# Fitting a minibinder to cyp3

This site on peptidyl-prolyl cis-trans isomerase cyp3, from *Schizosaccharomyces pombe*, posed a problem of mixed chemistry. Aromatic and aliphatic side chains lay among charged residues and exposed backbone, so a partner had to cover nonpolar surface while compensating any polar group that it cut off from water. The binder was an 83-residue miniprotein, and each round compared a variant with the template, meaning the best design so far. All structures and binding effects were computed, not measured, and may be mistaken.

Target sequence: MSTEPVVFMDIAIDGRLLGRIKIRLFSSIVPKTAENFRQFCTGETLGVNQKPIGYKNSTFHRIIQGFMIQGGDFVSGDGTGSATIFNSRTFPDENFTLKHDRPGLLSMANAGKDSNGCQFFITTVPCDFLDGKHVVFGEVIEGYDIVKEIESTPVGANSRPKSNVAIVECGEM

Starting binder sequence: MTKAEKNKAILQILEIFKYFESGGEFQKLFAKVLKKLGEAENDSDIEGIEIDKELVLKYLDKYAKKYKSIKVLREKFLEILKQ

Computed backbone of the complex, before any changes:
């Protein structure tokens, strides 16, 4: 049994399947943040309508080439949505032990201090200007080429992709 | 690089600056430029977006002193200007 969960996301762009991204979660360092992400990958958390909520069929809605790709807003789809597994809209910054020191890291998007929800981003360069401001919680261990293909998607206003970049399936390995 | 390709690359650099200058004069000066990028329908529109490159470099110089990732970004910007 692994002490660090591995989750996956199958990506399609405009319905064309690209493949699977596998992500190792750093549960020993950020257990609350990792668990929140893991449960949205598995869909084991139920919403108010008793249906699973999570990343399946959500999109990457914001892409900044040379920086990161951002997704996980299964509530609104536009960066304004937030949800957690903790009976709250947001949860506190768990710690800043891990730094944005390489591409392929997963980190929590937020709206300032202690505002983590469901939105996340994957780095495509080192981003030390985010250290101490965003909680790093995982890393891509397979499928980084898919991250790079997502990154190259043309964008329009607010860095929104012009194509539908969707997580068509996700879960735990 | 075409002028449209250069402008696109510079405009993506401006998105990163939003993480430094919350509510500042910088963000007011560049928010309009980024809005014009989102409204552009072709390369001619993108080529027509006026970008104050000296101001961009000023902010890159400021933050490159603090962040290694911005030092790298500054060198990319200077390379774009040579083309």
């Amino acid at each position: 049994m692994s002490t660090e969960p591995v989750v996956f996301m199958d990506i399609a762009i405009d319905g064309r399947l690209l493949g699977r991204i596998k992500i190792r979660l750093f549960s020993s360092i950020v257990p609350k943040t990792a668990e929140n992400f893991r449960q949205f990958c598995t869909g084991e958390t139920l919403g108010v309508n008793q249906k699973p909520i999570g990343y399946k069929n959500s999109t990457f809605h914001r892409i900044i080439q040379g920086f990161m790709i951002q997704g996980g807003d299964f509530v609104s789809g536009d960066g304004t949505g937030s949800a957690t597994i903790f009976n709250s809209r947001t949860f506190p910054d768990e710690n800043f032990t891990l730094k944005h020191d390489r591409p392929g890291l997963l980190s929590m998007a937020n709206a300032g201090k202690d505002s983590n929800g469901c939105q996340f981003f994957i780095t495509t360069v080192p981003c030390d200007f985010l250290d101490g401001k965003h909680v790093v919680f995982g890393e891509v261990i397979e499928g980084y080429d898919i991250v790079k293909e997502i990154e190259s998607t043309p964008v329009g206003a607010n860095s929104r992709p012009k194509s539908n970049v969707a997580i068509v399936e996700c879960g735990e390995m | 690089m075409t002028k449209a390709e250069k402008n696109k690359a510079i405009l993506q650099i401006l998105e990163i600056f939003k993480y430094f200058e919350s509510g500042g004069e910088f963000q007011k000066l560049f928010a309009k430029v980024l809005k014009k990028l989102g409204e552009a329908e072709n390369d001619s529109d993108i080529e027509g977006i006026e970008i104050d490159k000296e101001l961009v470099l000023k902010y890159l110089d400021k933050y490159a002193k603090k962040y290694k990732s911005i030092k790298v970004l500054r060198e990319k910007f200077l390379e774009i200007l040579k083309q």

## Helix 1 beside target Ile64

In round 1, swapping in E15L+S22K left predicted binding much like the template's. On binder helix 1, Leu15 lay against target Ile64 as Glu15 had. Binder Ser22, in a loop, had lacked a consistent partner, whereas lysine there hydrogen bonded to the backbone of target Asn110. Binder Tyr19 lost its hydrogen bond to target Arg62 but met target Met68, and binder Ser69 added bonds to the backbone of target Pro126 and Cys127. These exchanges brought no net advantage, and neither mutation was kept.

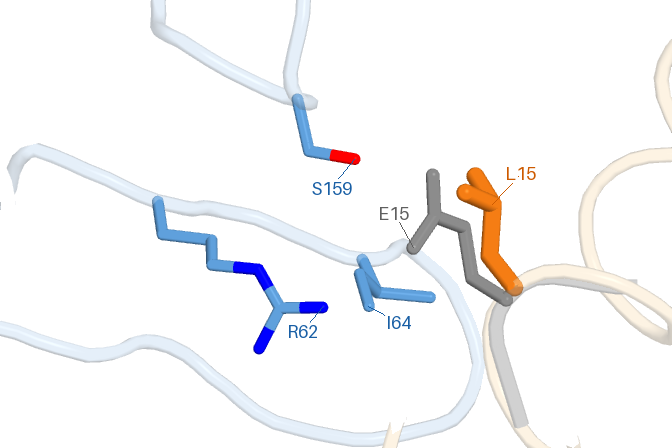
E15L is shown with the old side chain in gray, the new one in orange, and target Arg62, Ile64 and Ser159 in blue. Throughout, dashed lines are the polar contacts of just the one model drawn; the description keeps to bonds found in a majority of the models.

Under E15L alone, in round 2, the computed affinity hardly moved. The contact with target Ile64 persisted, and the backbone of binder Glu41 picked up a hydrogen bond to target Lys162. Glutamate's methylene groups and leucine's branched hydrocarbon probably covered the isoleucine about equally well. The template kept Glu15.

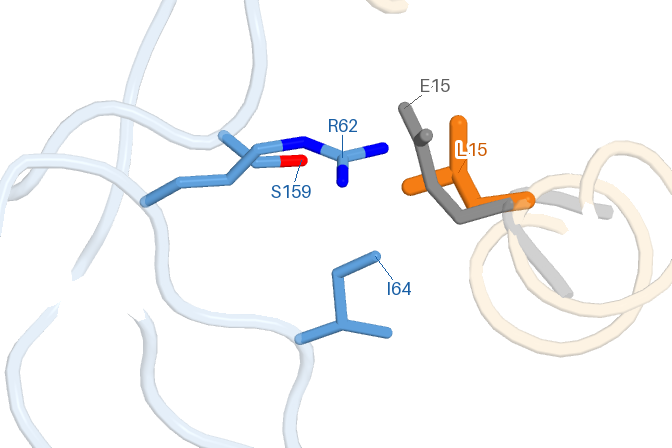
E15L is shown near target Arg62, Ile64 and Ser159.

## The start of helix 5 and target Asp128

The predicted outcome for S69Y in round 3 was a loss of binding relative to the template. Ser69, on binder helix 5, had hydrogen bonded to target Asp128 through both backbone and side chain while resting against target Phe129. Tyrosine retained the backbone bond and the Phe129 contact, and reached target Val125 and the backbone of Gly66, but gave up the side-chain bond to Asp128.

Elsewhere, binder Glu15 and Ile70 lost their nonpolar contacts, and binder Lys8 approached the like charge of target Lys162, although binder Gln12 gained hydrogen bonds. The bulky ring seemed to have shifted the binder's seating, and serine stayed.

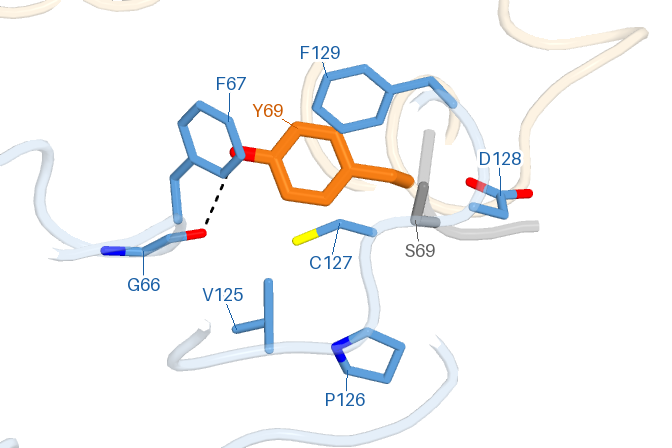
S69Y is shown with target Gly66, Phe67 and the stretch from Val125 to Phe129.

In round 4, the modelled consequence of Y67M was weakened binding. In the binder loop preceding helix 5, methionine touched target Asp128 and Phe129, just as tyrosine had. However, nearby binder Ser69 lost its backbone bond to Asp128, and new bonds from binder Ser69 and Tyr19 to target Pro126 and Lys133, respectively, apparently did not compensate. A rigid ring may have braced this corner better than a flexible thioether chain. Tyr67 was retained.

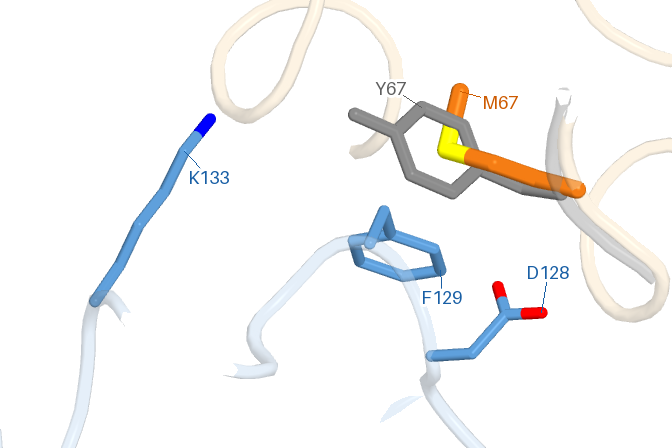
Y67M is shown beside target Asp128, Phe129 and Lys133.

## Along the face of helix 1

With E15D swapped in for round 5, the binder ended up weaker in the prediction. Binder Asp15 still touched target Ile64 and even added a hydrogen bond to target Ser159, so the contacts alone did not explain the result. Since leucine had been tolerated, nonpolar bulk may have mattered: aspartate has one methylene fewer than glutamate to offer the isoleucine. The mutation was dropped.

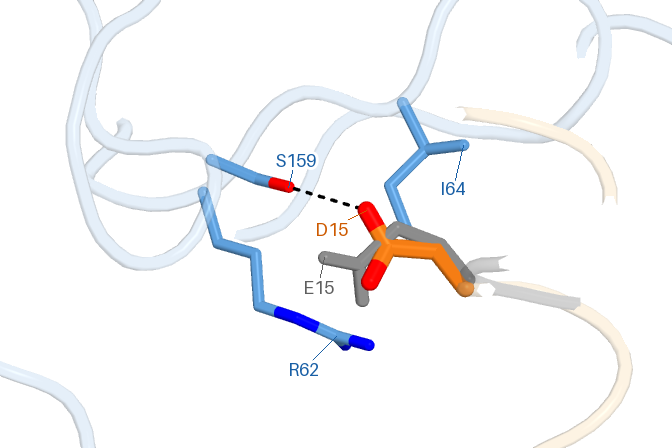
E15D is shown alongside target Arg62, Ile64 and Ser159.

Under Y19S, in round 6, the expected affinity stayed about level. Binder Tyr19 had hydrogen bonded to target Arg62 and covered target Phe67, Phe129 and Leu130. Serine preserved only the Arg62 and Phe67 interactions, while binder Ser69 gained a bond to the backbone of target Pro126. This suggested that the ring's wider coverage contributed less than its size implied. With nothing gained, Tyr19 remained.

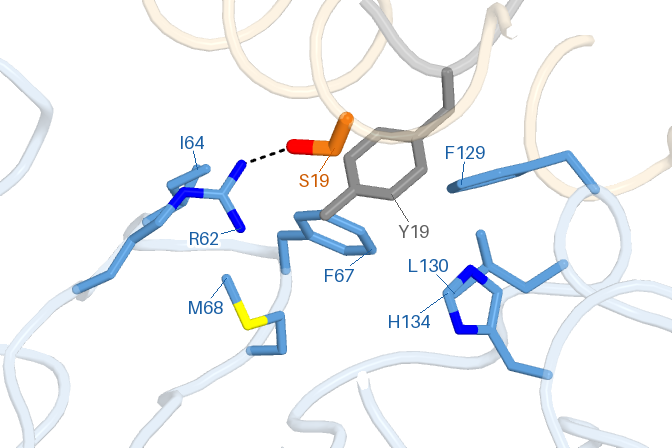
Y19S is shown among target residues including Arg62, Phe67, Phe129 and Leu130.

The computed binding outcome for Q12R in round 7, set against the template, was a gain. Binder Gln12 had contacted only target Ile64, whereas arginine stretched across both Ile64 and Gln65. No salt bridge appeared, so the benefit plausibly came from the longer side chain covering more surface. Arg12 entered the template.

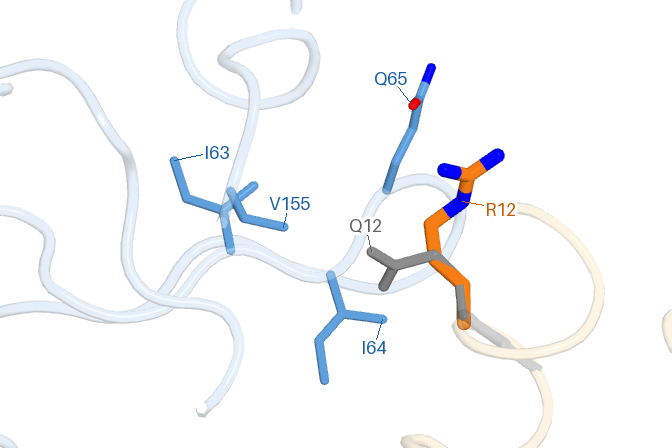
Q12R is shown with target Ile63, Ile64, Gln65 and Val155.

## The patch around target Phe129 and Arg62

The predicted consequence of I70M in round 8 was preserved binding. Either side chain on binder helix 5 leaned against target Phe129. Binder Arg12 gained a hydrogen bond to the backbone of target Gln65, while binder Ser69 lost one to the backbone of target Asp128. Position 70 apparently accepted either hydrophobic shape, and the template kept isoleucine.

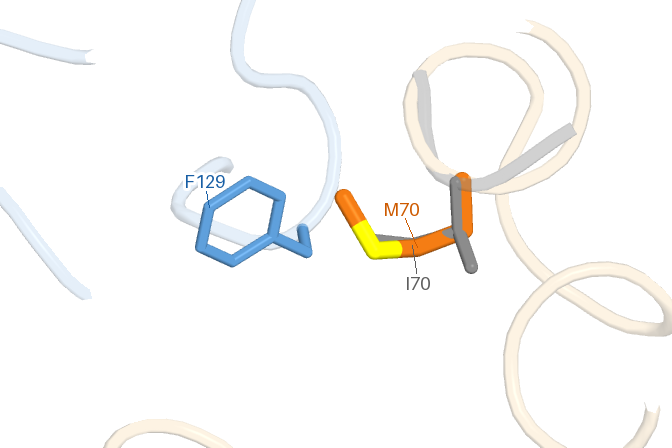
I70M is shown next to target Phe129.

Swapping in F20V+L37R for round 9 gave a slightly stronger binder in the model. On helix 1, the smaller Val20 maintained phenylalanine's contact with target Phe129. On binder helix 2, Leu37 had made no lasting contact, but arginine reached the backbone of target Val155 with a hydrogen bond. Binder Lys18 also came near target Arg62, a potentially repulsive pairing. Neither mutation was tested alone, so the small gain could not be assigned to either, and both were carried forward.

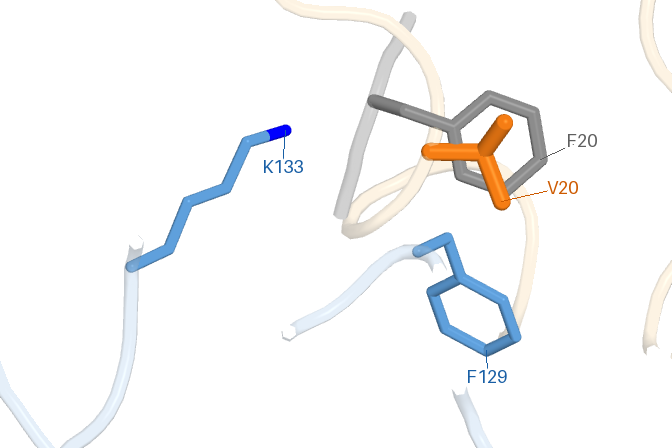
F20V is shown with target Phe129 and Lys133.

Under I16W, in round 10, predicted affinity fell steeply. Binder Ile16 had nestled against target Phe67 and Phe129. Tryptophan kept those neighbours, added target Gly66 and Val125, and hydrogen bonded to the Gly66 backbone. Binder Tyr19 and Val20 found new contacts too, but binder Arg12, Tyr19 and Arg37 parted from target Gln65, Leu130 and Val155, respectively. The indole was probably too large for this central position and pushed other parts of the interface out of register. Ile16 stayed.

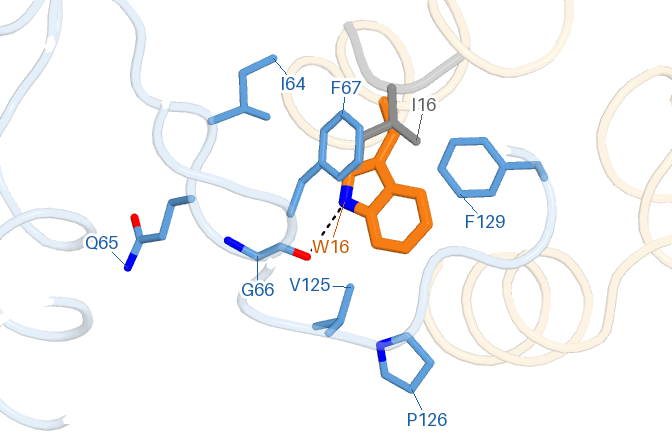
I16W is shown amid target residues including Gly66, Phe67, Val125 and Phe129.

For E15G in round 11, the modelled binding outcome was a loss. In this template, binder Glu15 formed a salt bridge with target Arg62, whereas glycine merely grazed target Ile64. Binder Tyr19 shifted toward Ile64 and away from target Phe129 and Leu130, though binder Lys18 no longer crowded Arg62. Given leucine's showing in an earlier template, lost charge was unlikely to be the whole explanation. Glycine also removes packing surface and tends to destabilize helices. Glu15 was retained.

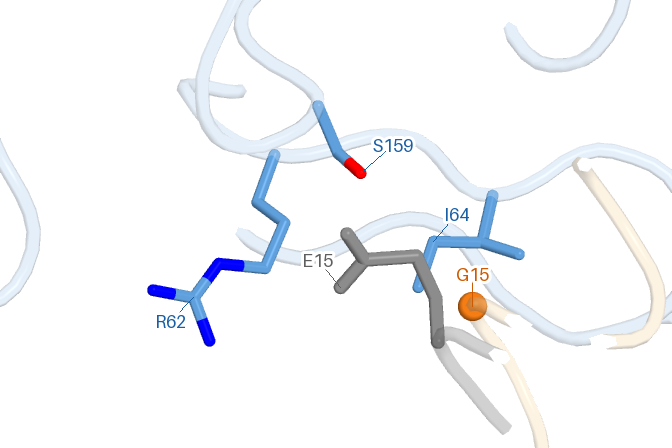
E15G is shown near target Arg62, Ile64 and Ser159.

## Helix 2 opposite target Ala157 and Asn158

In round 12, G38I had little consequence for computed binding. Binder Gly38 had only brushed target Ala157, and isoleucine made similarly glancing contact with Ala157 and Asn158. Helix 1 gained contacts with target Ile64 and Lys133, and binder Lys18 moved away from target Arg62, but binder Arg37 lost its bond to target Val155. Added hydrocarbon seemed to find little to grip here, and the template was unchanged.

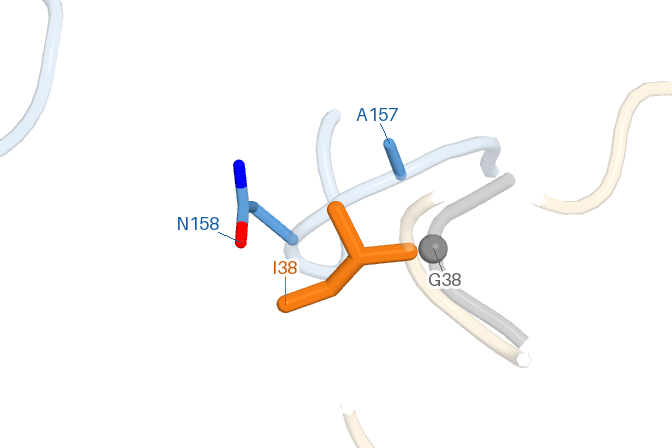
G38I is shown opposite target Ala157 and Asn158.

With G38N swapped in for round 13, the binder was predicted to end up stronger. Binder Asn38 settled against target Ala157 and Asn158, hydrogen bonding to both the backbone and side chain of the latter. Binder Tyr19 also came to rest against target Arg62. The close approach of binder Lys18 to Arg62 disappeared, but that had also happened with isoleucine, making the amide's hydrogen bonds the likelier explanation. Asn38 joined the template.

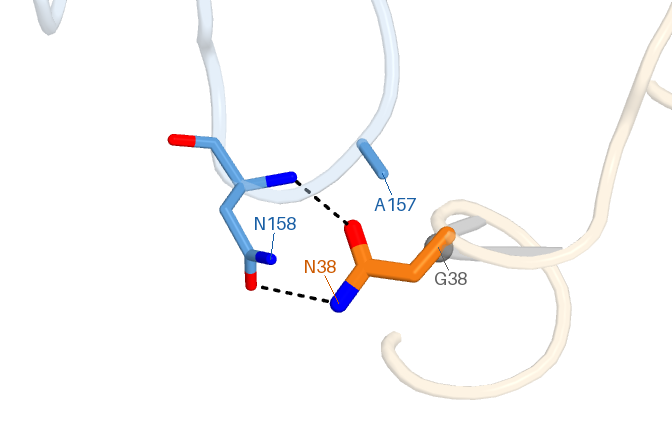
G38N is shown with target Ala157 and Asn158.

## The flanking helices and helix 1

Under R37H+S69N, in round 14, the modelled affinity moved downward. Binder His37 found no stable partner, forfeiting arginine's bond to the backbone of target Val155. Binder Asn69 touched more of the target stretch from Pro126 to Phe129, yet lacked serine's bonds to the Pro126 backbone and Asp128 side chain. Binder Tyr19 and Asn38 lost some packing, and binder Lys18 again neared target Arg62. Lost hydrogen bonds on either flank could have been responsible, and neither mutation was kept.

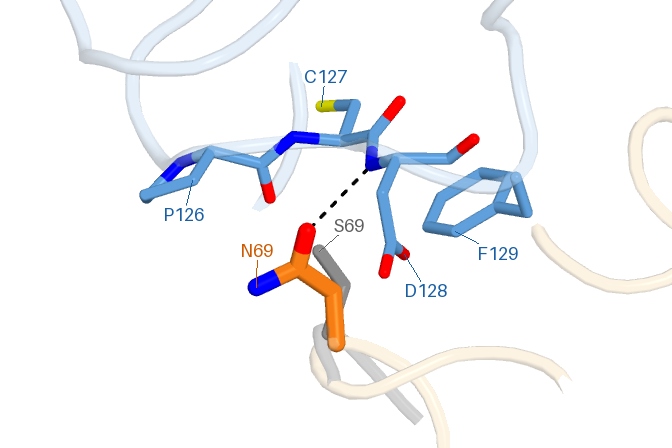
S69N is shown beside target Pro126, Cys127, Asp128 and Phe129.

Against the template, the predicted binding outcome for F17L in round 15 was a slight gain. Neither side chain at this helix 1 position engaged the target consistently. Binder Glu15 regained contact with target Ile64, while binder Tyr19 and Asn38 lost packing against target Arg62 and Asn158, respectively. The contacts offered no clear explanation, though an adjustment within the binder's own fold was possible. Leu17 was kept.

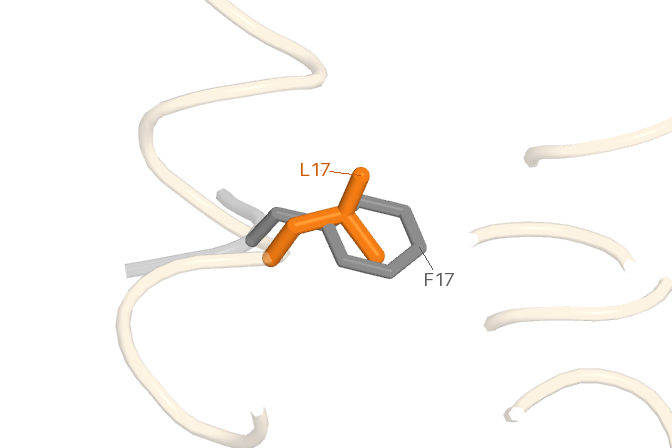
F17L is shown with no target residue close enough to be drawn.

## The interface as a whole

The best design overall carried Q12R+F17L+F20V+L37R+G38N. Its predicted binding was far better than that of the starting design, and its interface was modelled with confidence.

Final binder sequence: MTKAEKNKAILRILEILKYVESGGEFQKLFAKVLKKRNEAENDSDIEGIEIDKELVLKYLDKYAKKYKSIKVLREKFLEILKQ

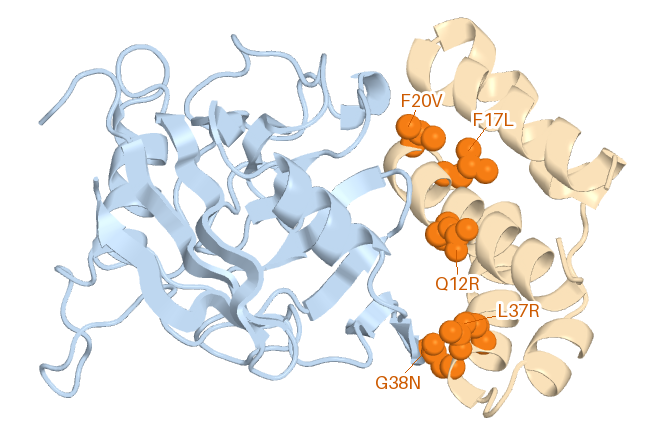
The final complex is shown with the target in pale blue, the binder in pale orange, and side chains that differ from the start as orange spheres.

The predictions favored a binder that covered target Phe67 and Phe129 with moderately sized hydrophobic side chains: isoleucine at position 16, with valine sufficient at 20 and isoleucine or methionine at 70. Toward target Arg62 and Ile64, they favored a long arginine at binder position 12 and glutamate or leucine at 15, while either tyrosine or serine supplied a hydrogen bond from 19.

On the flanks, they favored well-placed polar groups. These were the binder's small Ser69 against target Asp128, with aromatic Tyr67 alongside, and its Asn38 against target Asn158. Binder Arg37 reached the backbone of target Val155, although its contribution was never isolated. The predictions argued against tryptophan at binder position 16, tyrosine at 69, methionine at 67, aspartate or glycine at 15, and His37 combined with Asn69. Extra local contacts were a poor bargain when the side chain making them disturbed the rest of the interface.